The target was a methyltransferase domain-containing protein from Bacillales: MKESFDPSLIDRLESPERKKELPASSLLEKLQVNGEVDVLDIGAGTGYFSIPAASLTTGTVYALDTEPAMLEMMRGRAQEQGLTNMKVMEGMVEKLPFQHEAVDRVIASLILHITDQLEESIRQMARVLRPGGRCLCLEWQEDPAEKRVPRPNRVDPHVMKALLEQAGLHVEGIEYPTERHYLIIASK

The starting binder was an antibody Fv: VH: EVQLVESGGGLVQPGGSLRLSCAASGFTFSHFNMNWVRQAPGKGLEWVGQIGNKRDSYTTHYAESVKGRFTISRDDSKNSLYLQMNSLKTEDTAVYYCARFDNLNSGILDYWGQGTTVTVSS VL: DIVMTQTPLSLSVTPGQPASISCKSSQSLLTVSEISDLNWVLQKPGQSPQRLIYEATKRDSGVPDRFSGSGSGTDFTLKISRVEAEDVGVYYCMQNKKLFTFGQGTKLEIK

Folding the sequences together gives this model.
Amino acid sequence: MKESFDPSLIDRLESPERKKELPASSLLEKLQVNGEVDVLDIGAGTGYFSIPAASLTTGTVYALDTEPAMLEMMRGRAQEQGLTNMKVMEGMVEKLPFQHEAVDRVIASLILHITDQLEESIRQMARVLRPGGRCLCLEWQEDPAEKRVPRPNRVDPHVMKALLEQAGLHVEGIEYPTERHYLIIASK
Amino acid sequence: EVQLVESGGGLVQPGGSLRLSCAASGFTFSHFNMNWVRQAPGKGLEWVGQIGNKRDSYTTHYAESVKGRFTISRDDSKNSLYLQMNSLKTEDTAVYYCARFDNLNSGILDYWGQGTTVTVSS
Amino acid sequence: DIVMTQTPLSLSVTPGQPASISCKSSQSLLTVSEISDLNWVLQKPGQSPQRLIYEATKRDSGVPDRFSGSGSGTDFTLKISRVEAEDVGVYYCMQNKKLFTFGQGTKLEIK
Repeated sequence: MKESFDPSLIDRLESPERKKELPASSLLEKLQVNGEVDVLDIGAGTGYFSIPAASLTTGTVYALDTEPAMLEMMRGRAQEQGLTNMKVMEGMVEKLPFQHEAVDRVIASLILHITDQLEESIRQMARVLRPGGRCLCLEWQEDPAEKRVPRPNRVDPHVMKALLEQAGLHVEGIEYPTERHYLIIASK
Repeated sequence: EVQLVESGGGLVQPGGSLRLSCAASGFTFSHFNMNWVRQAPGKGLEWVGQIGNKRDSYTTHYAESVKGRFTISRDDSKNSLYLQMNSLKTEDTAVYYCARFDNLNSGILDYWGQGTTVTVSS
Repeated sequence: DIVMTQTPLSLSVTPGQPASISCKSSQSLLTVSEISDLNWVLQKPGQSPQRLIYEATKRDSGVPDRFSGSGSGTDFTLKISRVEAEDVGVYYCMQNKKLFTFGQGTKLEIK
């Protein structure tokens, strides 16, 4: 039933600490969001990546989420900034509502650990990506110093890399932007 | 509430010129792409053209039937959309509507004015 | 340069009976997000146009559920399950994939 993004995590995504640790502009630069590229932001939430992305490209930014409240918040925020190249859509990572090779960039930030269908979700991401396209995966890593709620679905970064490669993507490496996150950029 | 009010219609001879205005209120005009649509007497709707917002560098697009004769402009400080019509032909006789484009809500013309009538007749 | 063709151009319906309007586009309106950029607009007598359906199947806010849109790609249908007197007017399909193009309109009248 609840296979969607947990809304309580969104308040953390908007925190001053989040903006300092994981600035959207820095990550979007690593993903090469510029020019006229089309971008898909999966689990877009409040538009933390989508809204800055829409200012960096003249292409279309597709902001995907399952929560109606998040969709309405993103529409309001985009309208407040006069953005006309952002499309807010309902959808799930396990079955993306997109054609084959539909976008140039894919963002999967703090969403892939939630799905029961990780392998299929990654195949969906690879399927919608155009040749020469790039994706960004930002996920939780196990931090030994942090007292932890059981998260049996947390995905080891090397397992994630292997799954991305099995889907036909070239992984450029694994980065650790914070003690609690890992970042993978992969290309098609 | 969103309101769009067209004005400036009237009777003009073929070859003449006319300038239409659309006054916008109830929304942040500068954030929206704006359109002109016309309807000849007893006929259907015909899109005339669009002007983008500031982020779109005010890029204009026109239907082939009016390209080169009509010019769309806007003044965001006055919340106003304009249509300059030159070299008018009898087939330009129509009611002219301004309409707001909202790509964020599925790319529709979501609000329309009441229209202003242009009659091109000798 | 997308041409929209509506059928029929005129329709007389007994109140309470269904109505159906077809719209065909010269090019596919299907987008990369697997939706069709097809809208239905109603112009009631003496009024400016108003929105009904967007993305081929989605009702705009305040539109009664007796109105439904269907179809994808190039072939679309607007249905009214039970026509009421307030439904009279001219119905247009409109594509928004490449700027805008309207169909010719379908005039709905009550018998």

Numbering is sequential along each chain. Binder residues are marked heavy or light, and all others belong to the target. The heavy chain met a helix end and the following loop, A78 to T84, along with S55. Light CDR1 lay against strand residues Y62 and M89 and the loop from P97 to A102. All structures and binding changes were computed, not measured in the laboratory. Each variant was compared with the baseline, the best design up to that point.

## Heavy R55A

Within the binder, heavy R55A greatly decreased predicted affinity. The CDR2 arginine had hydrogen-bonded to S55 and the Q81 backbone and rested against L83. With alanine, the complex could not be modelled reliably, possibly because a methyl group was too short to cover L83.

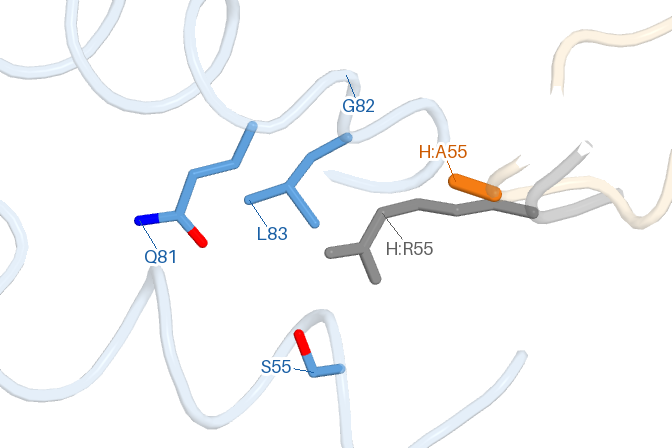
Heavy R55A, with the old side chain gray, the new one orange, and target S55, Q81, G82 and L83 blue. These views use one predicted model apiece and draw its polar contacts as dashes; some don't hold up in repeat predictions, and the text doesn't count them.

## Heavy N53T and N103D, light E34K

Heavy N53T and N103D with light E34K severely compromised predicted affinity. The original residues had, respectively, hydrogen-bonded to the G82 backbone, touched T84, and lain along P97 to Q99. No dependable binding geometry emerged, and no single replacement could be blamed.

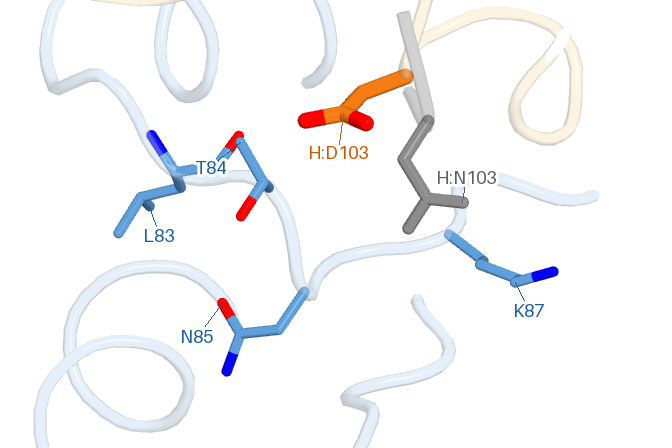
Heavy N103D, overlaid on the baseline pose, near target L83, T84, N85 and K87.

## Heavy N33H

With heavy N33H, affinity was expected to fall sharply. The asparagine had only grazed T84, yet the histidine variant could not be placed with confidence. So slight a contact did not explain the loss, although the ring may have crowded neighbouring loops.

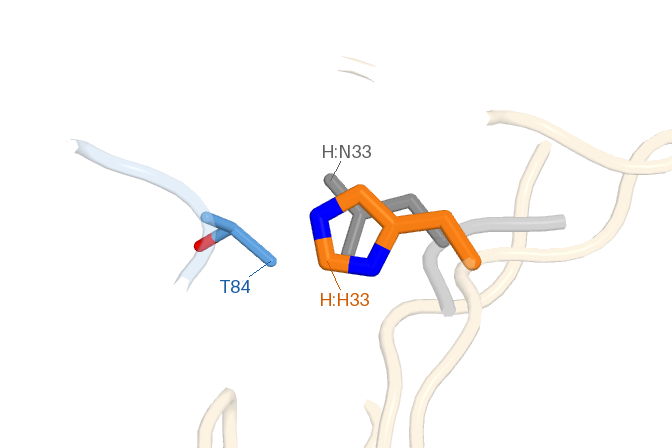
Heavy N33H beside target T84.

## Light S33A

Owing to light S33A, the modelled complex strengthened. Alanine kept the serine's contacts with Y62, M89 and F98, and shedding a hydroxyl probably suited this largely nonpolar patch. The variant became the baseline.

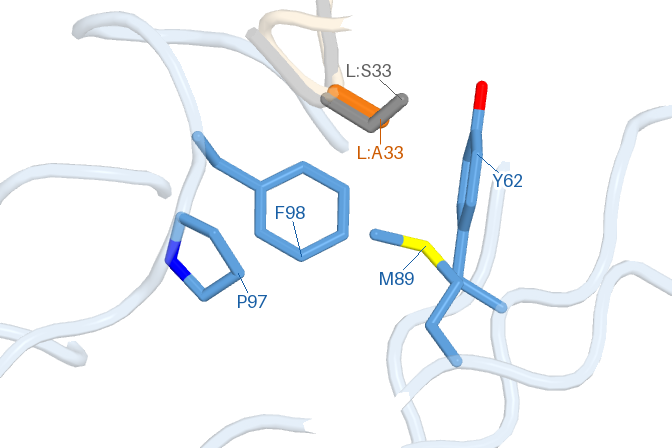
Light S33A among target Y62, M89, P97 and F98.

## Heavy R55Y, N103L and L104Q

Predicted affinity after heavy R55Y, N103L and L104Q was greatly reduced. Besides the arginine's hydrogen bonds, the baseline had one from heavy N103 to the T84 backbone, while heavy L104 touched A78, Q79 and M86 and bonded to R75 through its backbone. The variant's placement was too uncertain to show what survived.

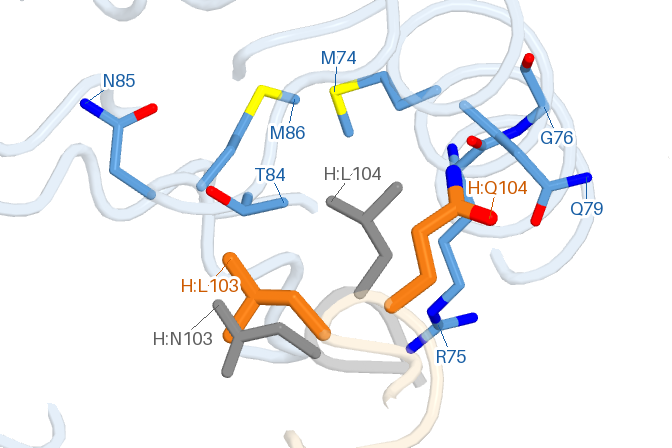
Heavy L104Q and N103L, overlaid on the baseline pose, near target R75, Q79, T84 and M86.

## Heavy N103T

The heavy N103T replacement did not appreciably alter predicted affinity. Threonine stayed against T84 but lost the hydrogen bond to its backbone, suggesting that this bond was dispensable. The baseline was kept.

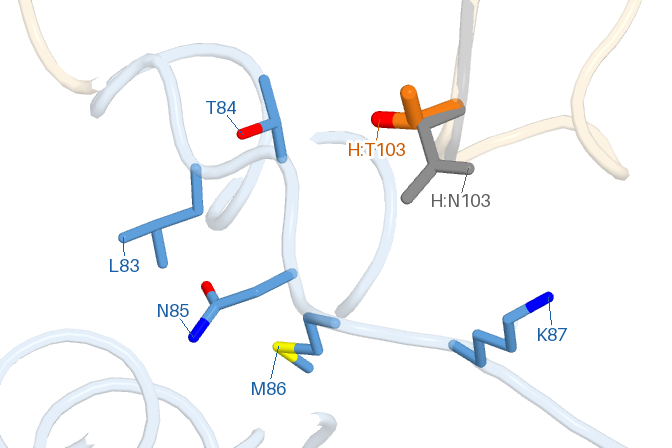
Heavy N103T beside target residues L83 to K87.

## Heavy F32V and N103P, light L30T

Heavy F32V and N103P with light L30T badly compromised predicted affinity. Heavy F32 had leaned on Q79, heavy N103 had bonded to T84, and light L30 had brushed Q99. No reliable complex was obtained. Proline may have distorted heavy CDR3, but its effect was not isolated.

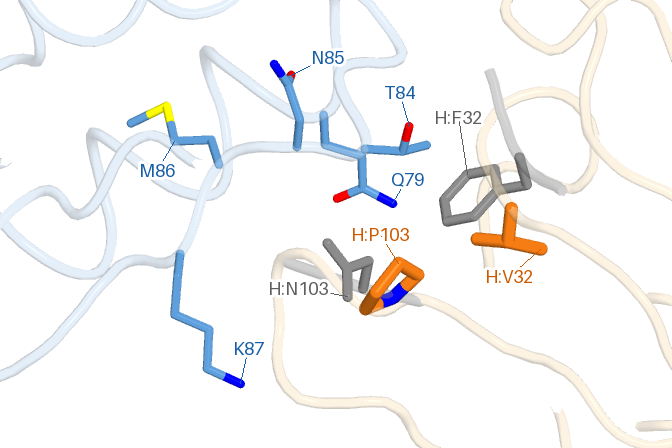
Heavy N103P and F32V with target Q79 and T84 to K87.

## Light V32T

When the binder carried light V32T, its computed affinity fell. Threonine preserved the backbone hydrogen bond with Q99 and the contact with A102, and added a hydrogen bond to Y62, while heavy N105 gained one to R75. These gains may not have repaid the cost of stripping water from the new hydroxyl.

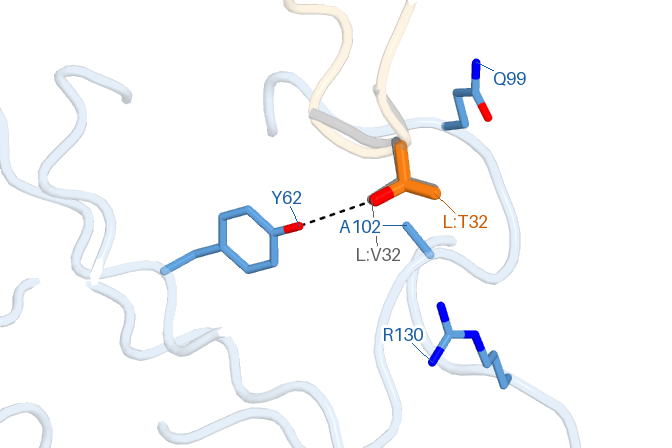
Light V32T near target Y62, Q99, A102 and R130.

## Heavy R55H and N103Q, light A33S

With heavy R55H and N103Q plus light A33S, the modelled complex stayed about as strong as before. Histidine lost the arginine's hydrogen bonds but lay against G82 and L83, glutamine touched T84 without bonding to it, and serine lost contact with Y62. Covering L83 may thus have mattered more than the arginine's polar contacts, though the replacements could have offset one another. None was carried forward.

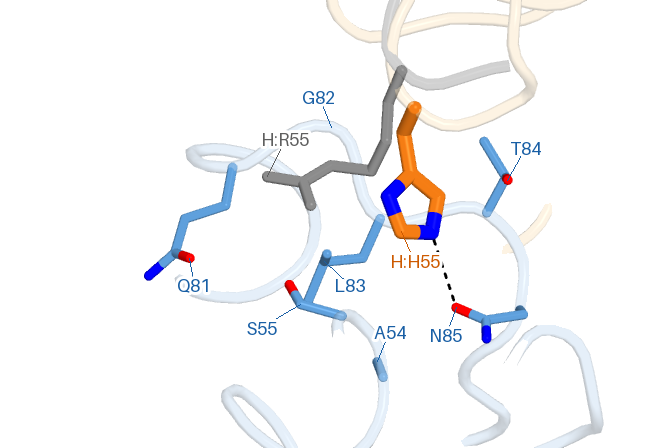
Heavy R55H near target S55, Q81, G82 and L83.

## Light A33V

Predicted affinity after light A33V was reduced. Valine touched Y62, M89 and F98 as alanine had, but neighbouring light E34 lost contact with P97. In this setting, the added bulk may have shifted the loop without reaching any new surface.

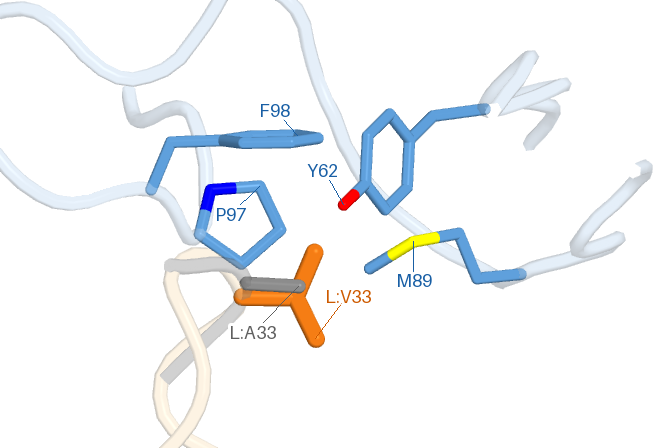
Light A33V among target Y62, M89, P97 and F98.

## Light E34L

Within the binder, light E34L increased predicted affinity. The baseline glutamate had rested on P97 and F98, and leucine covered both as well as Q99. A hydrocarbon side chain plausibly matched the proline and phenylalanine rings better than a carboxylate did. The replacement joined light S33A in the baseline.

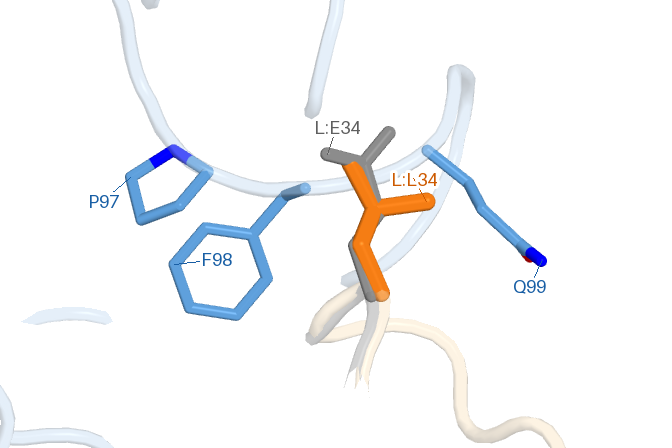
Light E34L beside target P97, F98 and Q99.

## Heavy D102N

The heavy D102N replacement essentially spared predicted affinity. Both side chains only skimmed Q79, so the charge appeared unimportant. Heavy L104 also lost its Q79 contact without evident cost. The baseline was retained.

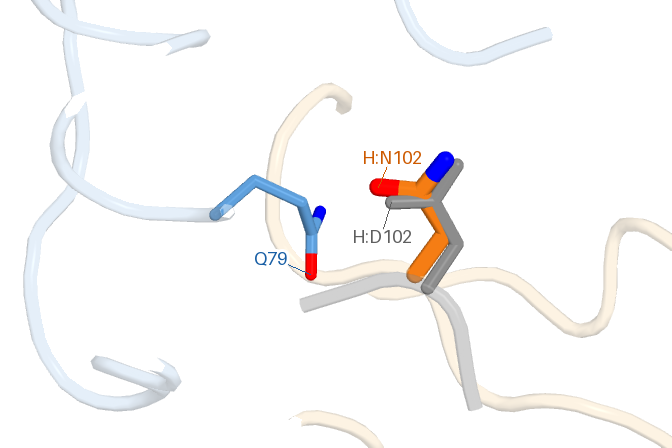
Heavy D102N beside target Q79.

## Heavy N103Y, light V32W and L34I

With heavy N103Y and light V32W and L34I, affinity was expected to fall steeply. In the baseline, heavy N103 had met T84, light V32 had met Q99 and A102, and light L34 had covered P97 to Q99. The variant had no well-defined placement. The large aromatic rings may have been hard to accommodate, but the effects were not separated.

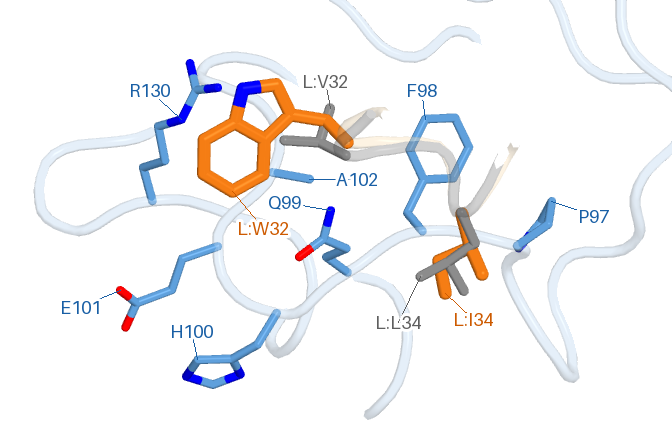
Light V32W and L34I with target P97 to A102 and R130.

## Heavy L104N

Following heavy L104N, the modelled complex remained about as stable as before. Leucine's packing against A78 and Q79 gave way to hydrogen bonds from asparagine to the L83 and M86 backbones, apparently an even exchange. Leucine stayed in the baseline.

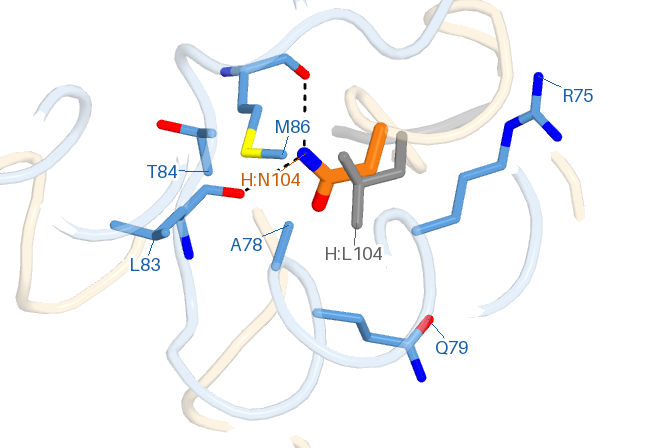
Heavy L104N near target A78, Q79, L83 and M86.

## Heavy N103G

Predicted affinity after heavy N103G was about unchanged. Where asparagine had rested on T84, glycine only grazed T84 and M86, while heavy R55 gained contact with G82. The asparagine side chain seemed to contribute little, and the baseline stood.

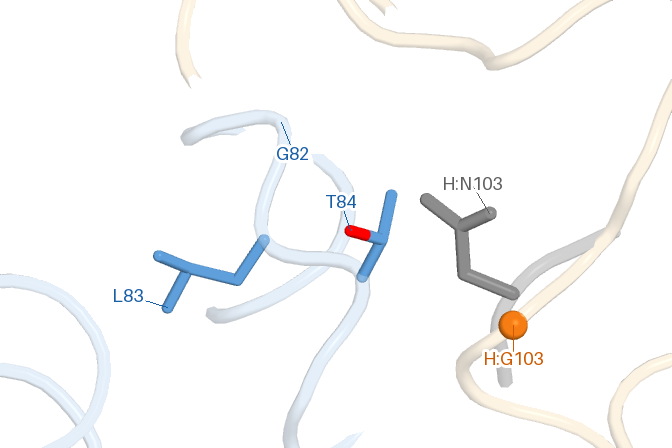
Heavy N103G near target G82, L83 and T84.

## Heavy F32H and N103G, light V32N

Together, heavy F32H and N103G and light V32N decreased predicted affinity. Histidine replaced packing against Q79 with a hydrogen bond, glycine left T84, and asparagine added a bond to the A102 backbone while keeping the backbone link to Q99. Since heavy N103G alone had been tolerated, the loss probably involved one or both polar replacements.

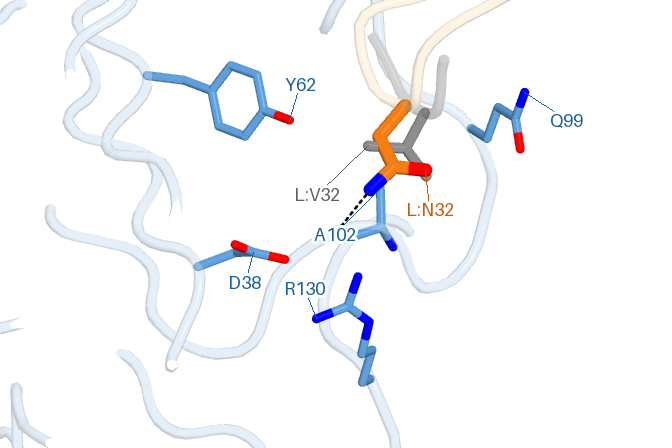
Light V32N near target Y62, Q99, A102 and R130.

## Heavy N103T and S106G, light A33I

Heavy N103T and S106G with light A33I boosted predicted affinity. Threonine kept the T84 contact, and heavy position 106 had no consistent target contact before or after. Isoleucine retained Y62, M89 and F98 and also reached K87, which valine had not. That reach may have helped, as may altered flexibility in heavy CDR3, but neither was tested alone. All three replacements were kept.

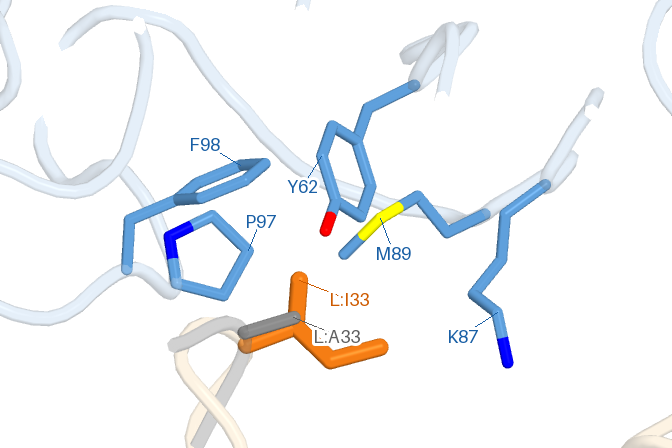
Light A33I among target Y62, K87, M89, P97 and F98.

## Final design and interface preferences

The best design carried heavy N103T and S106G with light S33I and E34L, and was predicted to bind far better than the starting antibody: VH: EVQLVESGGGLVQPGGSLRLSCAASGFTFSHFNMNWVRQAPGKGLEWVGQIGNKRDSYTTHYAESVKGRFTISRDDSKNSLYLQMNSLKTEDTAVYYCARFDTLNGGILDYWGQGTTVTVSS VL: DIVMTQTPLSLSVTPGQPASISCKSSQSLLTVILISDLNWVLQKPGQSPQRLIYEATKRDSGVPDRFSGSGSGTDFTLKISRVEAEDVGVYYCMQNKKLFTFGQGTKLEIK

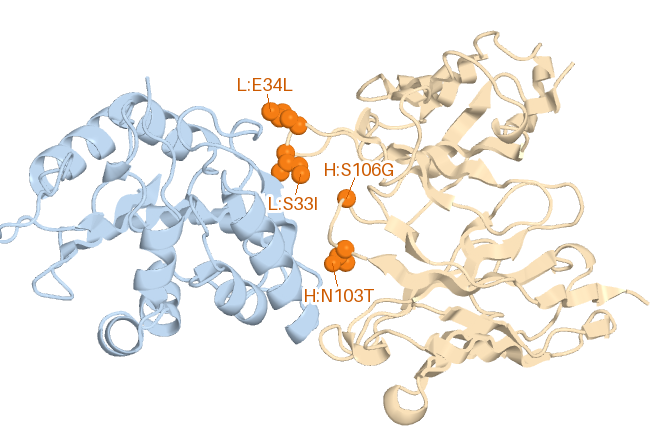
The final complex, with the target pale blue, the binder pale orange, and side chains that differ from the start as orange spheres.

The predictions favoured a nonpolar light CDR1: valine at light 32 against A102, its backbone bonded to Q99, and leucine at light 34 over P97 to Q99. At light 33, facing Y62, M89 and F98, size alone was no guide, since alanine outperformed serine and valine, while isoleucine was tested only in combination.

Across the rest of the site, the favoured design kept heavy H31 and N53 hydrogen-bonded to the Q79 and G82 backbones, heavy F32 against Q79, and heavy R55 over L83, where histidine also appeared tolerable. Heavy CDR3 was more permissive, accepting asparagine at heavy 102 or 104 and threonine or glycine at heavy 103. The predictions argued against alanine at heavy 55, histidine at heavy 33, and polar side chains at light 32, even when these added hydrogen bonds.